The target is a transcriptional regulator of the PadR-like family from Methanobacterium.

Target sequence: MEEKGSNPLEDSKSTNHDPNKLENELDCNSELSKLKKYDIKLLKSMKGFGKTLILWIISKERIHGYEIMSKINKVNPAEQEQLQGKPGKIYPILHDLEKAGLIEGTWESHGKRKVKYYEITEEGVQTLERIKKVFKCHRTALLEEFWRDIFDKND

Starting minibinder sequence: QEEYRERLRKAKTPEEFADAAWDMEYELFIEFLEALLEAKENGGDEEEVEREYQRKLRALNEELRRLYREFRRRNQ

Predicted starting complex, target first:
């Protein structure tokens, strides 16, 4: 058997970051120590690929609902307008995230129409940052490679 | 757990496969966070909790890759 302990650690040496690796370890534990039972309840409510993707999209920019649908539809371009009108698509997810206080919706004029504009809240940012850091710290590189294979569509 | 595997076996599109696979990993991650928080609060063995999680992640990866190969073959 190869020296297992040396392979994963050495491959992820984070180039140039020996002192920062210790700080990164402390950052992961620091984020975990901030975690509360309420945060775990919120994380459970984020179950489902669509919820996580949508919150991540909104965390990157303040965005209109139809733009969110457009970004999601890059994977399934069949019907963008279908997503806007279907309750089982993104709007129930947006509603749940808004009820949980992770995003906030406001109406803006966009040309002749009013569109609902979403942005992540302070609690949403804190929750997403904790999720991202803890998940990144405690995930294997093999699963990251698996997910890359799925999204590359090299069939 | 068996529910997710059934969803993976019945998946017809890459999106359906990814959705079920994500749910499996996410549930395992939540279980890890709960166990780790409990260990921190009660002075438990945090390293053992993490070792168990990593063992489960490796097993999940092996299973997901096998099921994904089967998925691709049946949806060529």
């Amino acid at each position: 058997m190869e020296e297992k302990g040396s392979n994963p650690l050495e491959d992820s040496k984070s180039t140039n970051h020996d002192p920062n690796k210790l700080e990164n370890e402390l950052d992961c534990n620091s984020e975990l120590s901030k975690l509360k039972k309420y945060d775990i309840k919120l994380l459970k409510s984020m179950k489902g690929f669509g919820k996580t993707l949508i919150l991540w999209i909104i965390s990157k920019e303040r965005i209109h609902g139809y733009e969110i649908m457009s970004k999601i539809n890059k994977v399934n371009p069949a019907e963008q307008e279908q997503l806007q009108g279907k309750p089982g698509k993104i709007y129930p997810i947006l509603h749940d995230l808004e009820k949980a206080g992770l995003i906030e919706g406001t109406w803006e004029s966009h040309g002749k129409r009013k569109v609902k504009y979403y942005e992540i809240t302070e609690e949403g940012v804190q929750t997403l940052e904790r999720i991202k850091k803890v998940f990144k710290c405690h995930r294997t590189a093999l699963l990251e490679e698996f997910w890359r294979d799925i999204f590359d569509k090299n069939d | 757990q068996e529910e997710y595997r059934e969803r993976l076996r019945k998946a017809k599109t890459p999106e359906e496969f990814a959705d079920a696979a994500w749910d499996m990993e996410y549930e395992l991650f939540i279980e890890f966070l709960e166990a780790l928080l409990e260990a921190k609060e009660n002075g438990g063995d945090e390293e053992e909790v993490e070792r168990e999680y990593q063992r489960k992640l490796r097993a999940l990866n092996e299973e997901l890759r096998r099921l994904y190969r089967e998925f691709r073959r049946r949806n060529q």

All structures and binding effects described here come from computation, not from measurement.

## Trial 1: E50D

Our model estimates that the binder mutation E50D does not appreciably change binding. On helix 3, glutamate and the shorter aspartate both only graze the target's H138, so there seems little to gain or lose. The starting design remains the template, the best design so far, on which each new trial is built.

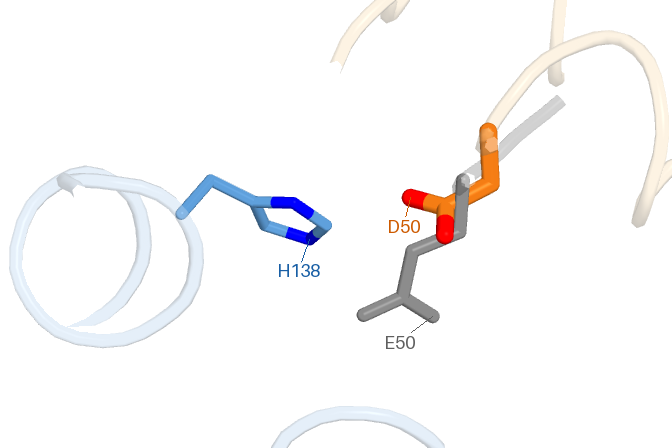
E50D near the target's H138, with the old side chain in gray, the new one in orange and target residues in blue. In every panel, a dashed line is a polar contact in that particular model; the text follows the consensus of the predictions, so the two can differ.

## Trial 2: K40L

Following K40L, the complex shows impaired predicted binding. The binder's K40, on helix 2, has no stable contact with the target, and the leucine variant cannot be placed reliably, so the contacts do not explain the loss. The template keeps its lysine.

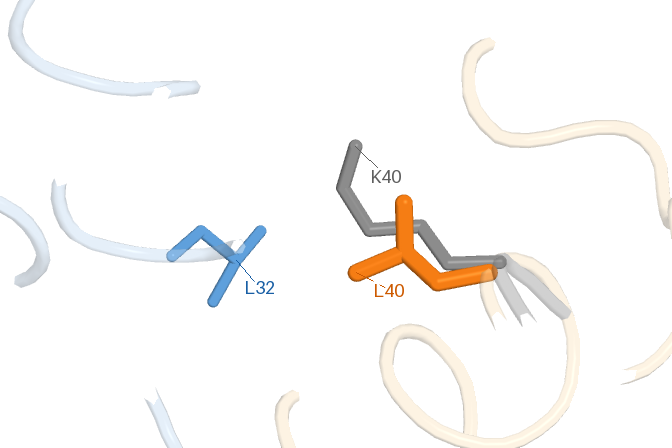
K40L near the target's L32, with the variant superimposed on the template's pose.

## Trial 3: D19E

Per the model, D19E probably enhances recognition of the target. The aspartate on helix 2 only brushes the target's F49, whereas glutamate rests against it. The extra methylene plausibly supplies the reach while preserving the charge. Although the binder's W22 loses contact with the target's G48, this variant becomes the template.

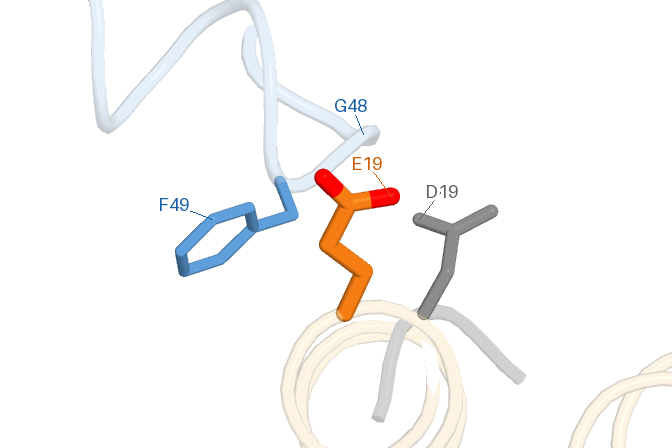
D19E with the target's G48 and F49.

## Trial 4: Y26I and E50I

Y26I and E50I, when placed in the template, shift predicted binding unfavorably. On helix 2, Y26 hydrogen-bonds to the backbone of the target's L43 and lies against L43, M46 and K47. Isoleucine trades all this for contact with the target's F135, while position 50 stays marginal. Losing the tyrosine is the likelier cause, though the trial does not separate the mutations. Neither is kept.

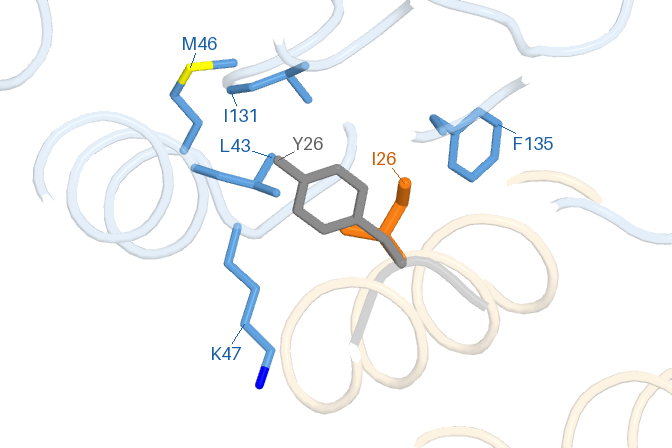
Y26I among the target's L43, M46, K47, I131 and F135.

## Trial 5: F29L

Our model estimates that F29L boosts binding. The phenylalanine, midway along helix 2, meets the target's V134 and F135, and leucine retains only V134. Elsewhere, the binder's K40 gains a hydrogen bond to the backbone of the target's S33, and its A18 and L57 reach the target's F146 and H138, while some other contacts lapse. The smaller hydrophobic side chain may let the helices settle differently. F29L joins D19E in the template.

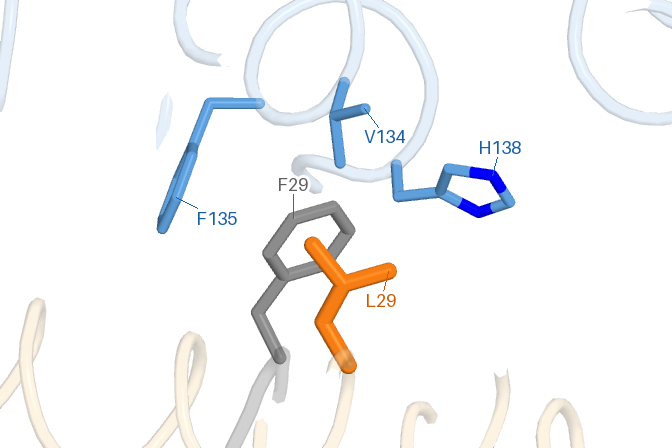
F29L with the target's V134, F135 and H138.

## Trial 6: L36F and E50S

Following L36F and E50S, modelled binding is greatly impaired. On helix 2, L36 touches the target's S33, whereas phenylalanine meets L32 instead. Serine gives up the faint contact between E50 and the target's N29, and the binder's W22 and Y26 both lose the target's I131. The bulkier residue may disturb the seating of helix 2, but neither mutation is tested alone. Both are discarded.

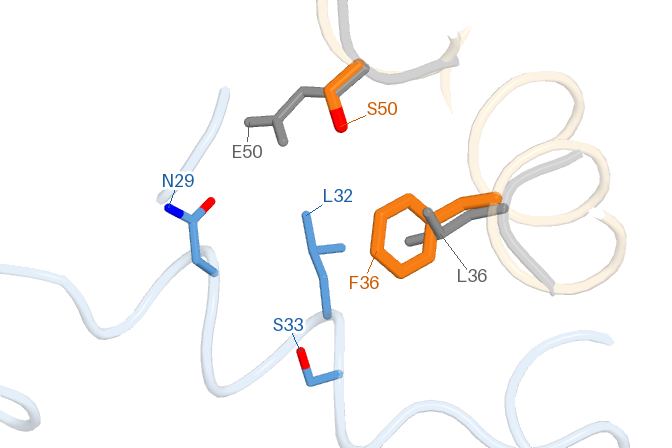
L36F and E50S with the target's N29, L32 and S33.

## Trial 7: E34V

Per the model, E34V probably impairs recognition severely. E34, on helix 2, forms a salt bridge with the target's K44. Valine is short and uncharged and only skims the target's I40, which appears to be poor compensation for the lost ion pair. The template retains E34.

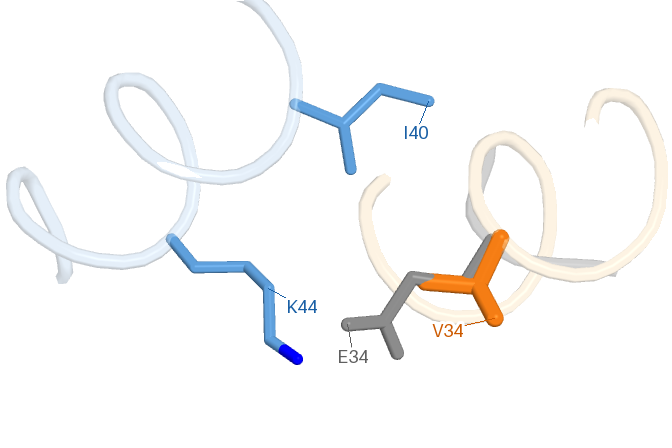
E34V with the target's I40 and K44.

## Trial 8: Y26S and E50Q

Placed in the template, Y26S and E50Q cause a large unfavorable shift in predicted binding. Y26 now nestles among the target's L43, M46, K47, I131 and F135 and keeps its backbone hydrogen bond, while E50 hardly reaches the target. The variant yields no reliable bound structure. Serine is presumably too small to fill the tyrosine's place, although E50Q may contribute. Neither is carried forward.

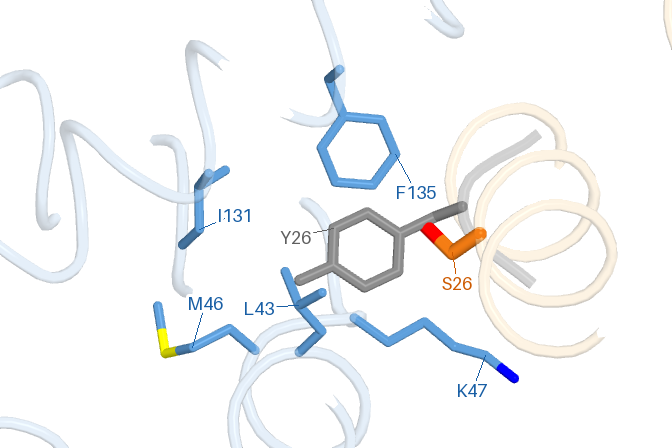
Y26S with the target's L43, M46, K47, I131 and F135.

## Trial 9: L57I

Our model estimates that L57I leaves binding about the same. L57, on helix 3, leans on the target's H138, and isoleucine makes only glancing contact with H138 and T140. The exact shape of this aliphatic side chain seems to matter little. With no clear gain, the template stands.

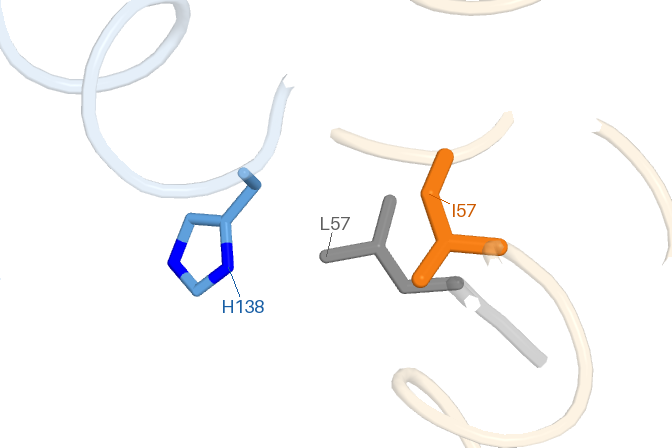
L57I beside the target's H138.

## Trial 10: K40H

Following K40H, the complex shows much weaker predicted binding. K40, near the end of helix 2, hydrogen-bonds to the backbone of the target's S33. Histidine finds no lasting partner, perhaps because it lacks the reach and dependable charge of lysine. The binder's Y26 also loses the target's I131. The mutation is dropped.

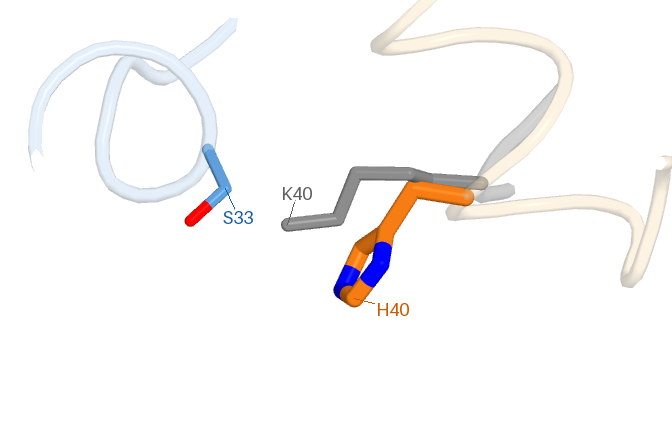
K40H near the target's S33.

## Trial 11: E41K

Per the model, E41K probably causes a large loss of recognition. Neither side chain at this helix 2 position holds a steady contact with the target, though the binder's Y26 again loses the target's I131. Direct contacts do not account for the result, but the reversed charge may be repelled by the target's nearby K37. E41 stays in the template.

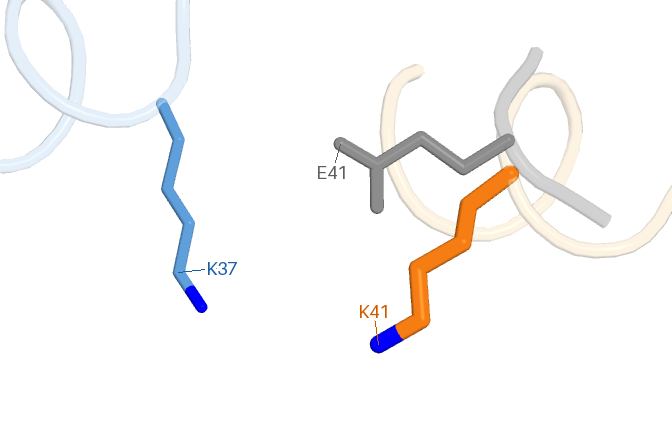
E41K near the target's K37.

## Trial 12: D23N

D23N, when placed in the template, shifts computed binding sharply for the worse. On helix 2, both aspartate and asparagine hydrogen-bond to the backbone of the target's F49, so the contacts leave the loss unexplained. One possibility is that a charged carboxylate accepts this bond more strongly than a neutral amide. The template keeps D23.

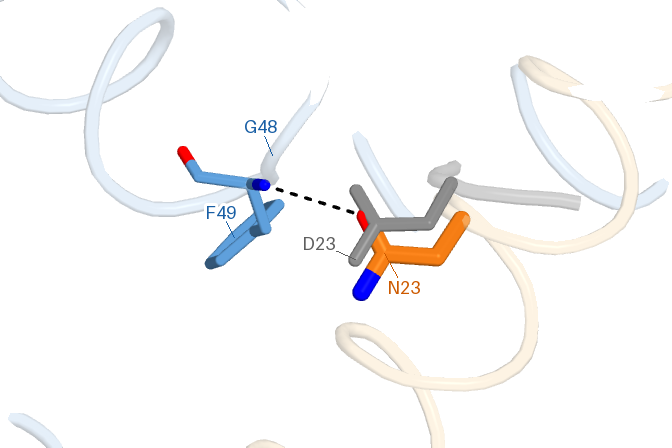
D23N with the target's G48 and F49.

## Trial 13: Y26Q

Our model estimates that Y26Q greatly diminishes binding. Tyrosine offers a hydroxyl to the backbone of the target's L43 and a ring to the largely nonpolar surface around it. Glutamine can form hydrogen bonds but has no ring, and the variant cannot be positioned with confidence. Together with the isoleucine and serine variants, this suggests that the site favors a large aromatic residue with a polar tip. Y26 is retained.

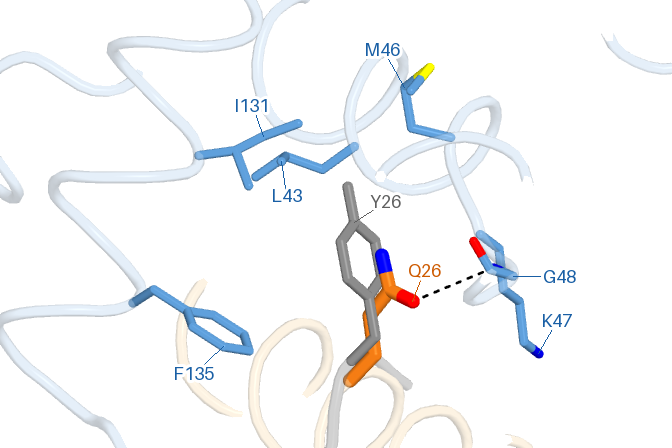
Y26Q with the target's L43, M46, K47, G48, I131 and F135.

## Trial 14: K40G

Following K40G, predicted binding falls steeply. Without a side chain, position 40 loses its hydrogen bond to the target's S33. The binder's E25 and Y26 also part from the target's F135 and I131, respectively. Glycine may loosen helix 2 in addition to removing the bond. The template is unchanged.

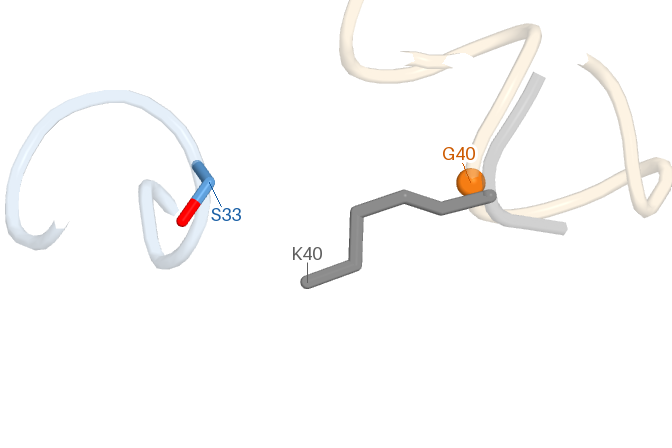
K40G near the target's S33.

## Trial 15: E27N

Per the model, E27N probably weakens recognition by a wide margin. E27, on helix 2, lies alongside the target's K47 and forms a salt bridge with it, whereas asparagine offers only a hydrogen bond. Contacts with the target's I131 and H138 are also lost elsewhere. Both the length and the charge of glutamate may matter, and it remains in the template.

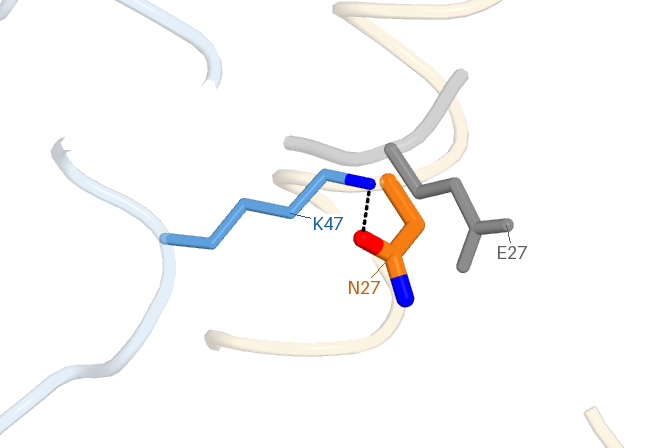
E27N beside the target's K47.

## Trial 16: K40I

Placing K40I in the template gives a strongly unfavorable shift in expected binding. The isoleucine side chain cannot donate lysine's hydrogen bond to the target's S33 and makes no stable contact of its own. Since K40L fares poorly even in a template without that bond, lysine's charge or its suitability for an exposed position may also count. K40 stays.

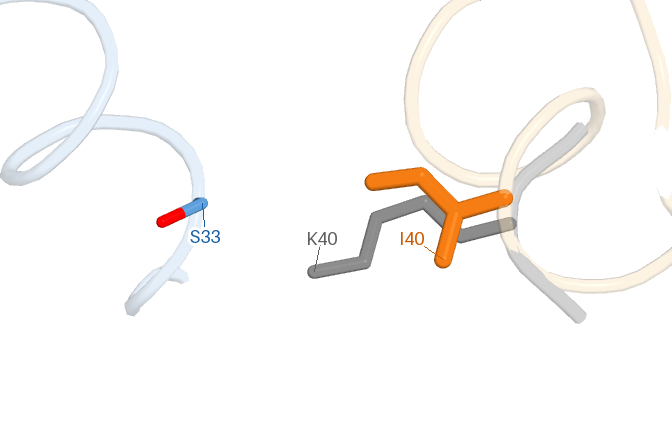
K40I near the target's S33.

## Trial 17: W22Y and E50F

Our model estimates that W22Y and E50F together boost binding. On helix 2, tyrosine keeps tryptophan's contacts with the target's F49, T52 and F135, gives up I131 and W147, and adds a hydrogen bond to T52. On helix 3, where glutamate only grazes the target's N29, phenylalanine lies against N29, L32 and S33. The new hydrogen bond, the added buried surface or both could be responsible, as neither mutation is tried alone. Both are kept.

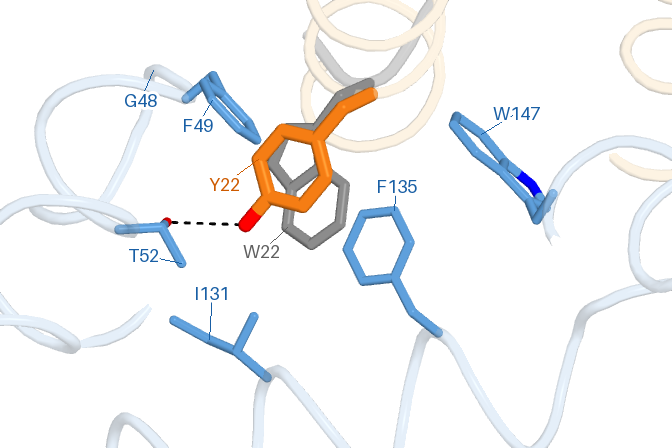
W22Y among the target's G48, F49, T52, I131, F135 and W147.

## The final design and what the target favors

The best design overall carries D19E, W22Y, F29L and E50F. It is predicted to bind far better than the starting design, and its interface is modelled with confidence.

Final sequence: QEEYRERLRKAKTPEEFAEAAYDMEYELLIEFLEALLEAKENGGDEEEVFREYQRKLRALNEELRRLYREFRRRNQ

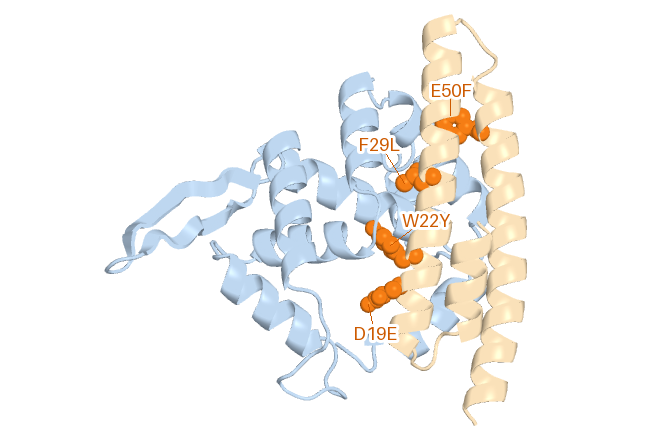
The final complex, with the target in pale blue, the binder in pale orange and the side chains that differ from the start as orange spheres.

The predictions favor a binder whose helix 2 presents an aromatic and aliphatic face. Tyrosine is preferred at position 26, where it fits among the target's L43, M46, K47, I131 and F135 and bonds to the backbone. Leucine suits position 29, against the target's V134, better than phenylalanine, and glutamate at 19 reaches the target's F49. Tyrosine at 22 and phenylalanine at 50 are favored as a pair. Helix 3 also covers the target's surface from H138 to F146, with either leucine or isoleucine tolerated at binder position 57.

Around this face, the predictions favor charged side chains matched to the target's lysines and backbone. In the final design, the binder's E34 and E41 pair with the target's K44 and K37, while its D23 and K40 hydrogen-bond to the target's backbone at F49 and S33. Glutamate is also preferred at 27, near the target's K47.

The changes to avoid, by these predictions, are shrinking Y26, replacing K40, and neutralizing or reversing those acidic residues, even by a step as small as D23N. The combination of L36F and E50S is disfavored as well.